Tuning an antibody against a grass lectin domain

The target was a jacalin-type lectin domain-containing protein from the grass Panicum hallii, and the sequence used may be just one domain of it. The site was a patch of strands and adjoining loops, rich in charged and polar side chains. The binder was an antibody Fv, made of heavy and light variable domains.

Target sequence: MATKVGPFGSGGGNSQDIDSDQTPASLKKIEIWSVNGSGGLINAISFTYETVGNDDTMSAIWGTDKGVHNRISIPSHVYVTRLSGKFDSNGVKSLTVFTSDGTTYGPYGDAASGKDFDIPVVKSAIVAFFGRSGQVLHAVGAYVVPKSC

Starting antibody: VH: DVQLQESGPSLVKPSQTLSLTCSVTGDSITSRLYSWIRKFPGNRLEYMGYVDRSGSTSYNPSLKSRISITRDTSKNQYYLDLNSVTTEDTATYYCANHARMYWGQGTLVTVSA VL: DIVLTQSPATLSVTPGNSVSLSCRASQSIGQFLHWYQQKSHESPRLLIKAASTLASGIPSRFSGSGSGTDFTLSINSVETEDFGMYFCQQSDTHPLTFGGGTKLEIK

Predicted structure:
């Protein structure tokens, strides 16, 4: 029952996704590697999610694990309500993650340059990602599920 | 009904490249993340790395300069190359999906002169 | 890297008795801890996922508990087919790491 939104970014790199037979249910951790500030970007993302079968799965590192490493732990009663950022022809320039408890993580990367993207969800949660990566994170999209279990 | 099977030489000389093949049946290697794991004498397990659905790879940093994982989607196979081996690379090598639900039988590779 | 320390290294048990196996992480890993069984001449088999969730097809005499740094695999009324190696493995932090194993053997 997950809906894919995006991806946003460039066409560079290779497609990245979760296993095709998985149904993501909750997002437990997000890791972001970035060069922050002017001239910066998102080098990589990785995430840990639970499936409907209650498997915890840590994704590949999409991109290169260089730069400032930020880890976002998501408590069991908390969920991601919005992903926003910027991108250009080279890839994802910045990311900001918002959670249901009102916390904002980021912005990471270069929040001043590039084209805006925004994935806000209402009565729903972001539970996994897909996108494109190579040496950097080129594009990112989100899996969205309703929060009315 | 996913099955994985390792194949390749059982003996490799020091300084050479260890090369293994994992043949996958019952699933496409483009639908899951597939990995290599090895078990040393003395039962220590080491996660080596994986190839993702797009063919991109991620490696354990301890092996990063020596390891290469590739694939051939037309044969539904993925491969391990480990360069410049030493006797400390003697181990049973397993292919497995990234979620570690499906494992091959394992193949013992001995590195000796 | 996250180090997982399993204890005891060897555990001898008479069939029918119950045992507990310990896995301790070098830093908090939440519930991202999994248990595997490996019998002689077989590949590893997933037993417990996410600290406490029984994998498909695994008998209910197996159970897991813990979070953070201290985790336990319990086997209620050990059967002869349960003898072998047991490994824990974490999926919290890259790279994925395994514990050193506990050998369960007949007393």
């Amino acid at each position: 029952m997950a809906t894919k939104v995006g991806p946003f970014g460039s066409g560079g790199g290779n497609s990245q996704d979760i296993d095709s037979d998985q149904t993501p249910a909750s997002l437990k951790k997000i890791e972001i590697w970035s060069v922050n500030g002017s001239g910066g970007l998102i080098n990589a993302i990785s995430f840990t999610y639970e499936t409907v079968g209650n498997d915890d799965t840590m994704s590949a590192i999409w991109g290169t694990d260089k730069g400032v490493h930020n880890r976002i732990s998501i408590p069991s009663h908390v969920y991601v309500t919005r992903l926003s950022g910027k991108f250009d022809s080279n890839g994802v320039k910045s990311l900001t993650v918002f959670t249901s408890d009102g916390t904002t993580y980021g912005p990471y990367g270069d929040a001043a340059s590039g084209k805006d993207f925004d994935i806000p969800v209402v009565k729903s949660a972001i539970v996994a990602f897909f996108g494109r990566s190579g040496q950097v994170l080129h594009a990112v999209g989100a899996y969205v599920v309703p929060k009315s279990c | 009904d996913v099955q994985l099977q390792e194949s390749g030489p059982s003996l490799v000389k020091p300084s050479q490249t260890l090369s293994l093949t994992c043949s996958v049946t019952g699933d496409s290697i483009t639908s899951r993340l597939y990995s290599w794991i090895r078990k040393f004498p003395g039962n220590r397990l080491e996660y080596m790395g994986y190839v993702d659905r797009s063919g991109s790879t991620s490696y354990n940093p301890s092996l990063k300069s020596r390891i290469s994982i590739t694939r051939d989607t037309s044969k539904n196979q993925y491969y391990l190359d480990l360069n410049s081996v030493t006797t400390e690379d003697t181990a049973t090598y397993y292919c497995a999906n990234h979620a570690r639900m499906y494992w091959g039988q394992g193949t013992l590779v001995t590195v000796s002169a | 890297d996250i180090v997982l320390t399993q204890s005891p290294a060897t555990l001898s048990v008479t069939p029918g008795n119950s045992v507990s196996l310990s896995c301790r992480a070098s830093q908090s890993i939440g519930q991202f801890l999994h248990w595997y069984q490996q019998k002689s001449h077989e590949s590893p088999r997933l037993l417990i996922k996410a600290a406490s969730t029984l994998a498909s097809g695994i008998p209910s005499r197996f159970s897991g508990s813990g979070s953070g740094t201290d985790f336990t695999l319990s086997i209620n009324s050990v059967e002869t087919e349960d003898f072998g190696m047991y490994f824990c493995q974490q999926s919290d932090t890259h790279p994925l790491t395994f514990g050193g194993g506990t050998k369960l053997e007949i007393k």

Residues are numbered sequentially along each chain, not by an antibody convention. Binder residues are labelled heavy or light, and all others belong to the target. Every structure and every change in binding described here was computed, and none was measured.

At the start, heavy CDR-H1 and CDR-H2 lay along the target from Asn14 to Asp21, with heavy Tyr50 against Ala60 and Ile61. The light chain formed salt bridges to Lys29 and Asp55 and covered the nonpolar Met58 and Ile61. Each candidate was built on the best design so far, the baseline, and compared with it.

The first candidate combined heavy S56R in CDR-H2 with light G30D in CDR-L1. The serine had hydrogen-bonded to Asn14, while the glycine had no lasting contact. The pair was predicted to boost binding and became the baseline. Heavy Arg56 reached the backbone of Gly63 and Gly134, and light Asp30 hydrogen-bonded to Ser73. Nearby, heavy Arg32 gained a salt bridge to Asp19 and heavy Arg53 lost one to Asp17. Both longer side chains plausibly helped by reaching new partners, though the credit could not be divided.

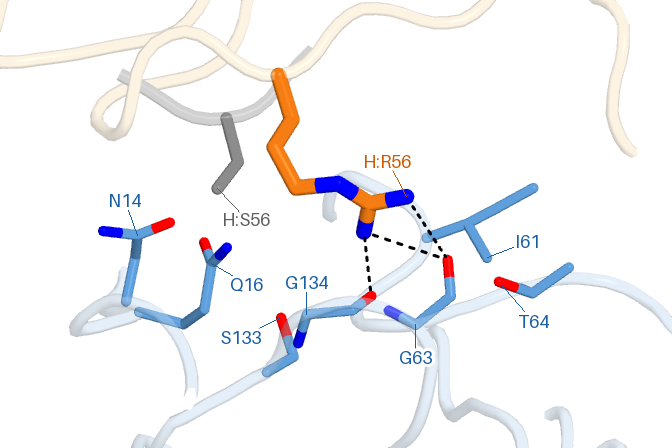
Heavy S56R near Asn14, Gly63 and Gly134, with the old side chain in gray, the new one in orange and the target's residues in blue. These views use one predicted model apiece and draw its polar contacts as dashes; the text follows the consensus of the predictions, so the two can differ.

Next came heavy S54R, in the same loop, where the serine rested against Asn14 and hydrogen-bonded to Gln16. Predicted affinity was much lower, and the serine stayed. The complex could not be modelled reliably, so there were no new contacts to read. Perhaps the loop lay too close to the target strand to admit an arginine.

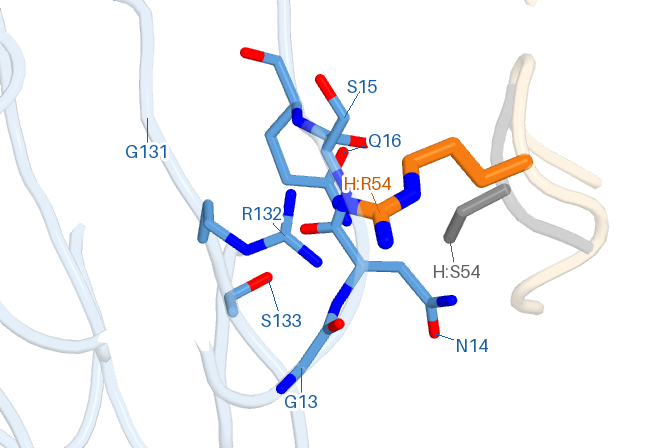
Heavy S54R, overlaid on the earlier pose, beside Asn14, Ser15 and Gln16.

Light D92L, in CDR-L3, replaced an aspartate that formed a salt bridge with Lys29. This candidate ranked better and was carried forward. The leucine hydrogen-bonded to Lys29 through its backbone and lay against Arg71. Heavy Arg53 gained a hydrogen bond to Ser20, while a few contacts disappeared, including the bridge from heavy Arg32 to Asp21. An exposed salt bridge often earns little, because water already satisfies both charges, so packing against the long arginine side chain may have been worth more.

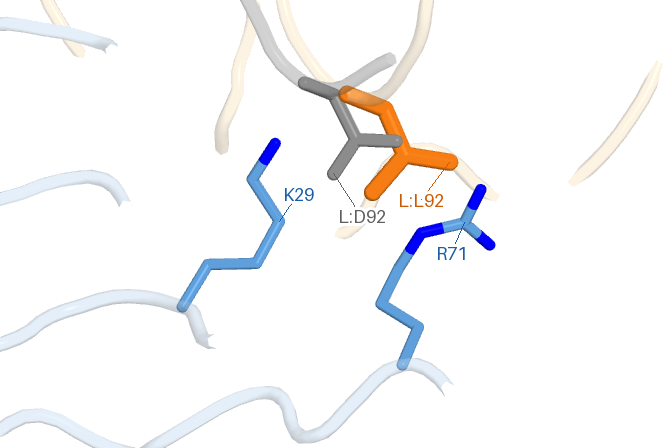
Light D92L with Lys29 and Arg71.

Two neighbours in CDR-H1 then changed together, heavy S31T and R32K. The serine had shared a backbone-to-backbone hydrogen bond with Ser20, and the arginine had both leaned on Asp19 and paired with its charge. The modelled interaction got much weaker, and neither mutation was kept. Heavy Thr31 only grazed the target, heavy Lys32 bridged to Asp21 instead, and heavy Arg53 let go of Ser20. The loop seemed to have lost its close fit, through either mutation or both.

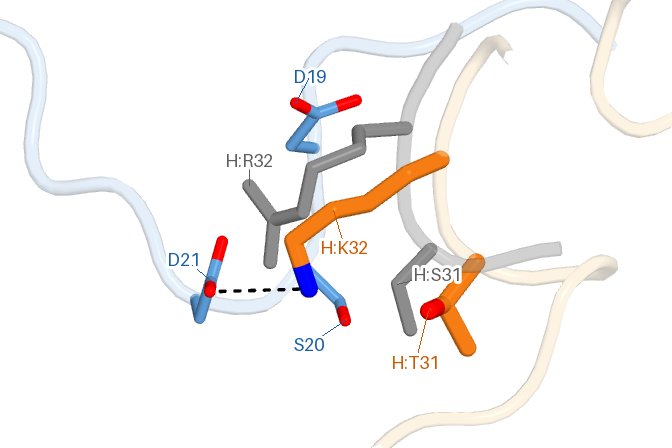
Heavy S31T and R32K facing Asp19, Ser20 and Asp21.

The next candidate carried light F32E and T93Y. In CDR-L1 the phenylalanine lay across Lys28, Lys29 and Thr48, and in CDR-L3 the threonine hydrogen-bonded to Arg71. Together they were predicted to be very harmful and were dropped. No dependable binding geometry emerged. A glutamate near two lysines looks attractive, but it cannot cover their hydrocarbon stems as a ring does, and the tyrosine may have been too large. Either could have been responsible.

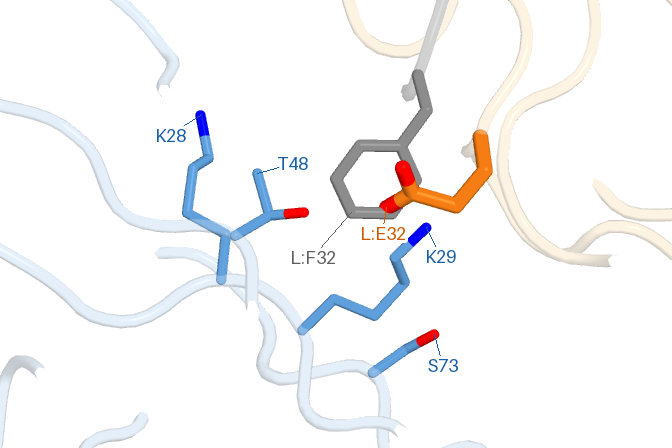
Light F32E beside Lys28, Lys29 and Thr48.

Heavy R56G removed the side chain that hydrogen-bonded to the backbone of Gly63 and Gly134. It ranked far worse, so the arginine remained. The glycine made no persistent contact, and the bond from heavy Arg53 to Ser20 was lost too. This suggested that the arginine's reach mattered, although glycine may also have loosened the loop.

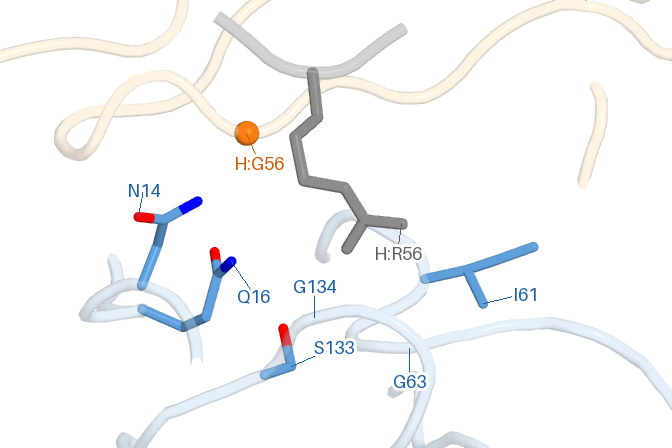
Heavy R56G near Gly63 and Gly134.

Light T93H changed only the threonine that hydrogen-bonded to Arg71. It was predicted to diminish binding sharply and was set aside. The antibody's placement became uncertain, as it had in the candidate with tyrosine here. Both replacements were rings, which hinted that this spot had room only for a small polar group.

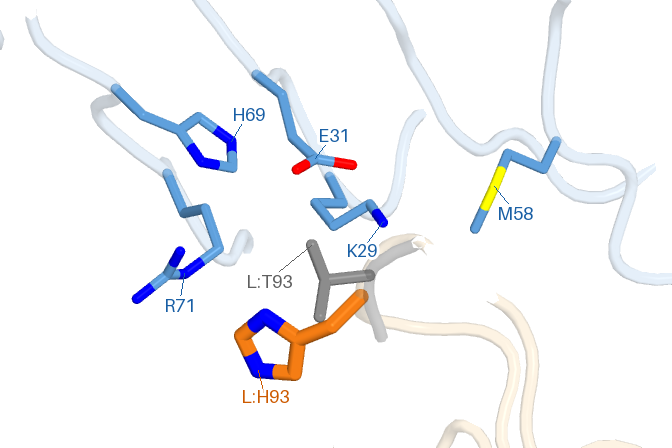
Light T93H among Lys29, Glu31 and Arg71.

Heavy R32K was then tried alone, at the arginine that packed and paired with Asp19. Predicted affinity was lower, and the baseline stood. The lysine still touched Asp19, but its salt bridge again went to Asp21, and heavy Arg53 again lost Ser20. Positive charge alone was apparently not enough, perhaps because arginine's flat, forked tip suited Asp19 better. The drop was smaller than with heavy S31T included, implying that the threonine had added a cost.

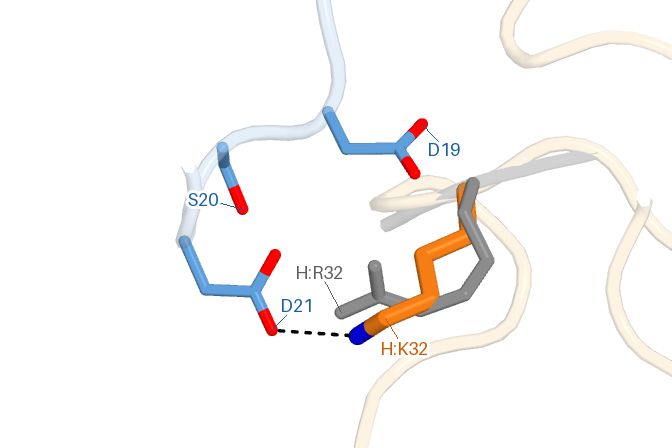
Heavy R32K with Asp19, Ser20 and Asp21.

Another candidate paired heavy D52I with light D30Q. The heavy aspartate, in CDR-H2, sat against Ala60, and the light one hydrogen-bonded to Ser73. The pair ranked far worse and went no further. With no trustworthy model of the complex, the cause stayed open. A branched isoleucine might have distorted the heavy loop, or a longer, neutral glutamine might have missed Ser73.

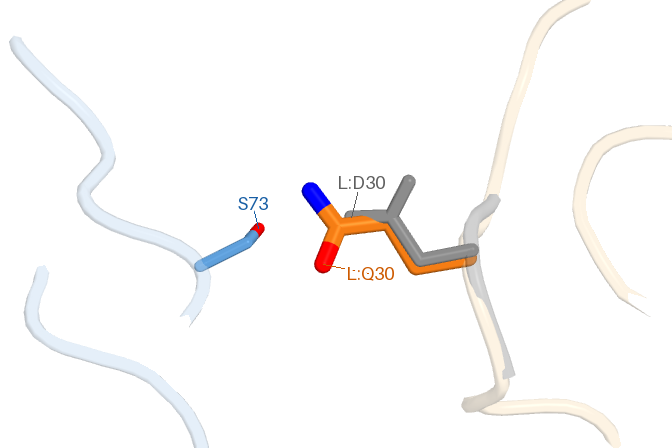
Light D30Q, overlaid on the earlier pose, next to Ser73.

Heavy R53I altered a CDR-H2 arginine that lay against Ile18 and hydrogen-bonded to its backbone and to Ser20. The modelled interaction became far weaker, and the arginine was retained. The isoleucine touched only Asp17. Its side chain could donate no hydrogen bonds, and a greasy group beside a carboxylate was probably poor compensation.

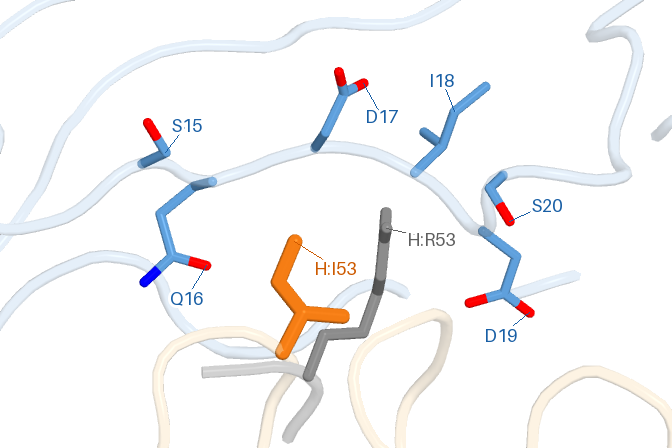
Heavy R53I along Asp17, Ile18 and Ser20.

At the base of that loop, heavy Y50M replaced a tyrosine that covered Ala60 and hydrogen-bonded to the backbone of Ile61. The mutation was predicted to be strongly harmful and was discarded. The model offered no firm placement for the antibody. Methionine is nonpolar too, but it lacks the rigid ring and the hydroxyl, and the site may have needed both.

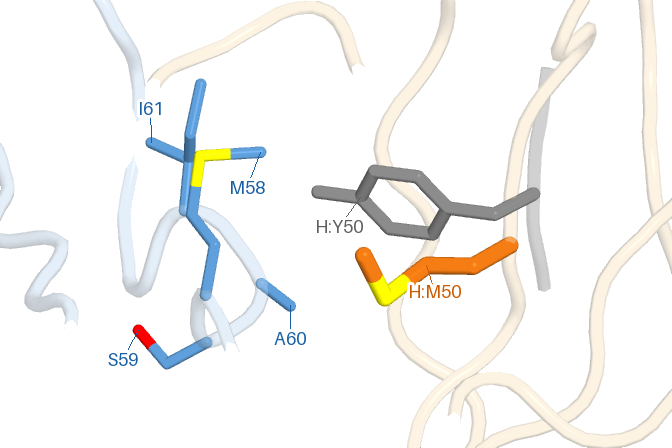
Heavy Y50M against Ala60 and Ile61.

Light L92K and H94N followed, both in CDR-L3. The leucine had rested on Arg71 with its backbone bonded to Lys29, and the histidine had covered Met58 and Ile61. Predicted affinity fell steeply, leaving the baseline unchanged. The bound arrangement was too uncertain to interpret. A lysine near Lys29 and Arg71 could have been repelled, and asparagine offered less surface to the nonpolar patch.

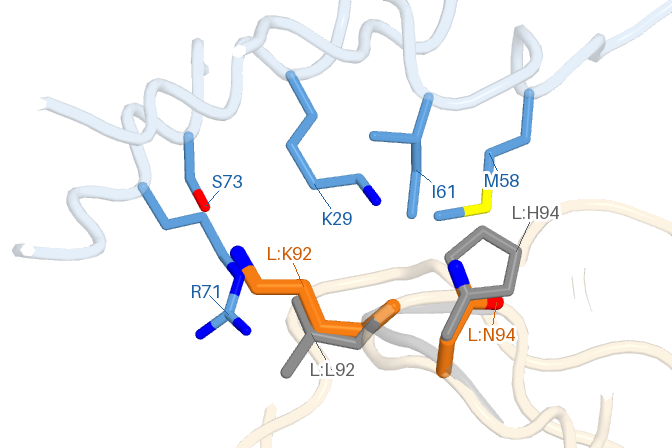
Light L92K and H94N, overlaid on the earlier pose, with Lys29, Met58, Ile61 and Arg71.

Light H94N appeared again, now with light L92I, changing the same residues that faced Met58, Ile61, Lys29 and Arg71. This candidate also ranked far worse and was not adopted. Again no reliable complex was found. Since isoleucine carries no charge, repulsion could not explain both results. Suspicion fell on the shared asparagine, but it was never tested alone, and isoleucine's different branching could have mattered.

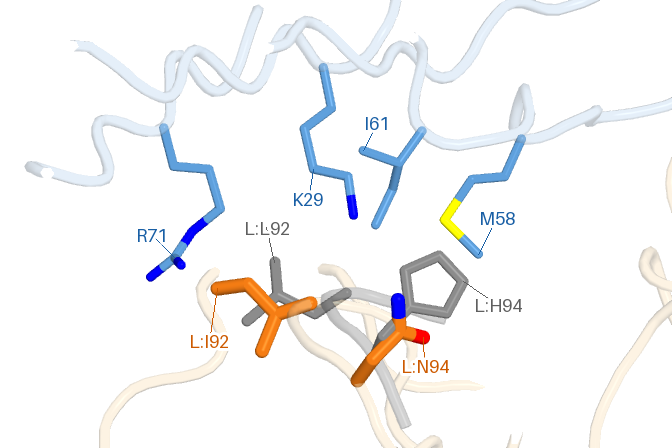
Light L92I and H94N with Lys29, Met58, Ile61 and Arg71.

In CDR-H3, heavy A99N changed an alanine that had no regular partner on the target. It was predicted to be helpful and joined the baseline. The asparagine merely brushed Asp56, and heavy Met101 drew back from Asp55. These contacts did not explain the gain.

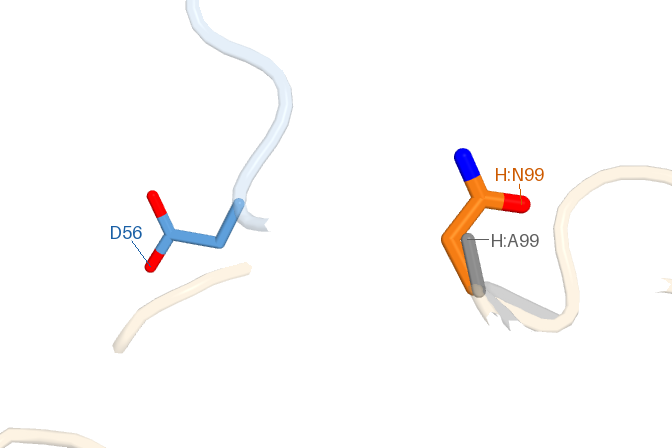
Heavy A99N near Asp56.

Heavy R32G took away the side chain that lay on Asp19 and formed a salt bridge with it. The modelled interaction got weaker, so the arginine stayed. The glycine hardly reached Asp19, and both heavy Ser31 and heavy Arg53 lost their hydrogen bonds to Ser20. Taken with the lysine result, this suggested that the arginine helped seat its neighbours against the target loop.

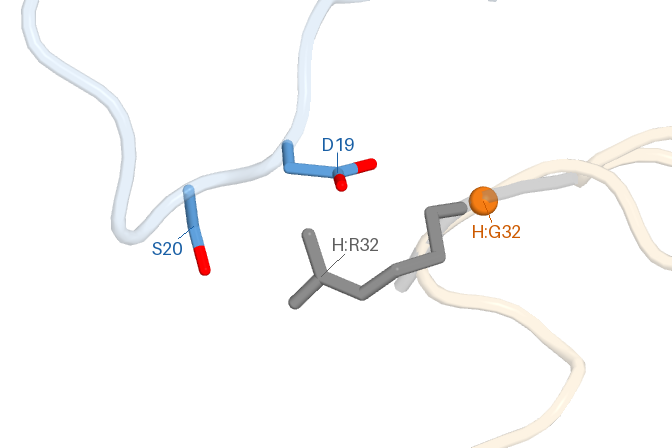
Heavy R32G beside Asp19 and Ser20.

Heavy S54N was combined with heavy M101R in CDR-H3. The serine touched Asn14 and hydrogen-bonded to Gln16, while the methionine was only just in reach of Asp55. The pair was predicted to diminish binding greatly and was not kept. Heavy Asn54 still touched Asn14 but bonded to the backbone of Ser15 instead, and heavy Arg101 found no stable partner. The hydrogen bonds from heavy Ser31 and heavy Arg53 to Ser20 vanished, as did the salt bridge from light Lys49 to Asp55. Either mutation could have caused this shift, though it fitted the idea that heavy position 54 needed to be small.

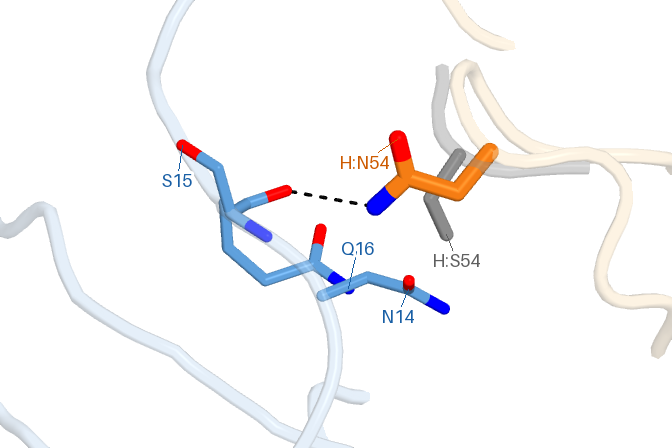
Heavy S54N with Asn14, Ser15 and Gln16.

The best design overall carried heavy S56R and A99N with light G30D and D92L. It ranked far better than the starting antibody, and its interface was modelled with confidence.

Final antibody: VH: DVQLQESGPSLVKPSQTLSLTCSVTGDSITSRLYSWIRKFPGNRLEYMGYVDRSGRTSYNPSLKSRISITRDTSKNQYYLDLNSVTTEDTATYYCANHNRMYWGQGTLVTVSA VL: DIVLTQSPATLSVTPGNSVSLSCRASQSIDQFLHWYQQKSHESPRLLIKAASTLASGIPSRFSGSGSGTDFTLSINSVETEDFGMYFCQQSLTHPLTFGGGTKLEIK

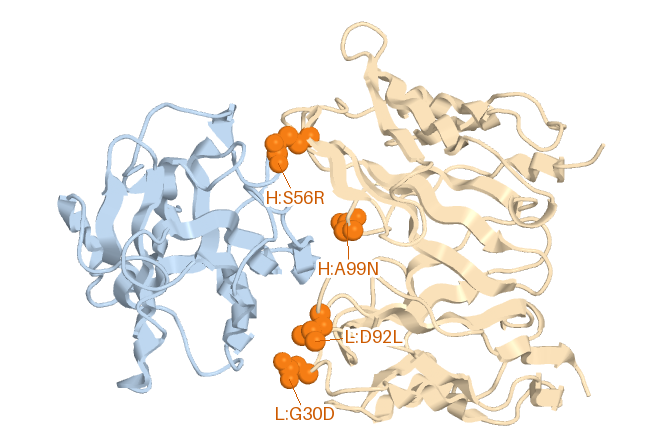
The whole final complex, with the target in pale blue, the binder in pale orange and the side chains that differ from the start as orange spheres.

So what did this target want from a binder? On the heavy chain, the predictions favored arginines with specific partners: Arg32 at Asp19, Arg53 at the Ile18 backbone and Ser20, and Arg56 at the backbone of Gly63 and Gly134. They favored small serines at heavy 31 and 54, the ring and hydroxyl of heavy Tyr50 at Ala60 and Ile61, and, for unclear reasons, heavy Asn99.

On the light chain, they favored Leu92 against Arg71 and a compact, polar Thr93, bonded to Glu31 and Arg71 in the final model. Light Phe32 over the lysines, light His94 over Met58 and Ile61, light Asp30 at Ser73 and heavy Asp52 at Ala60 also looked worth keeping, though each was changed only alongside another mutation.

The predictions argued against bulk at heavy 54 and light 93, against removing side chains that hydrogen-bonded to the target's backbone, and against choosing residues by charge alone. Even on this highly charged surface, lysine did not stand in for arginine, and a leucine ranked better than a salt-bridging aspartate.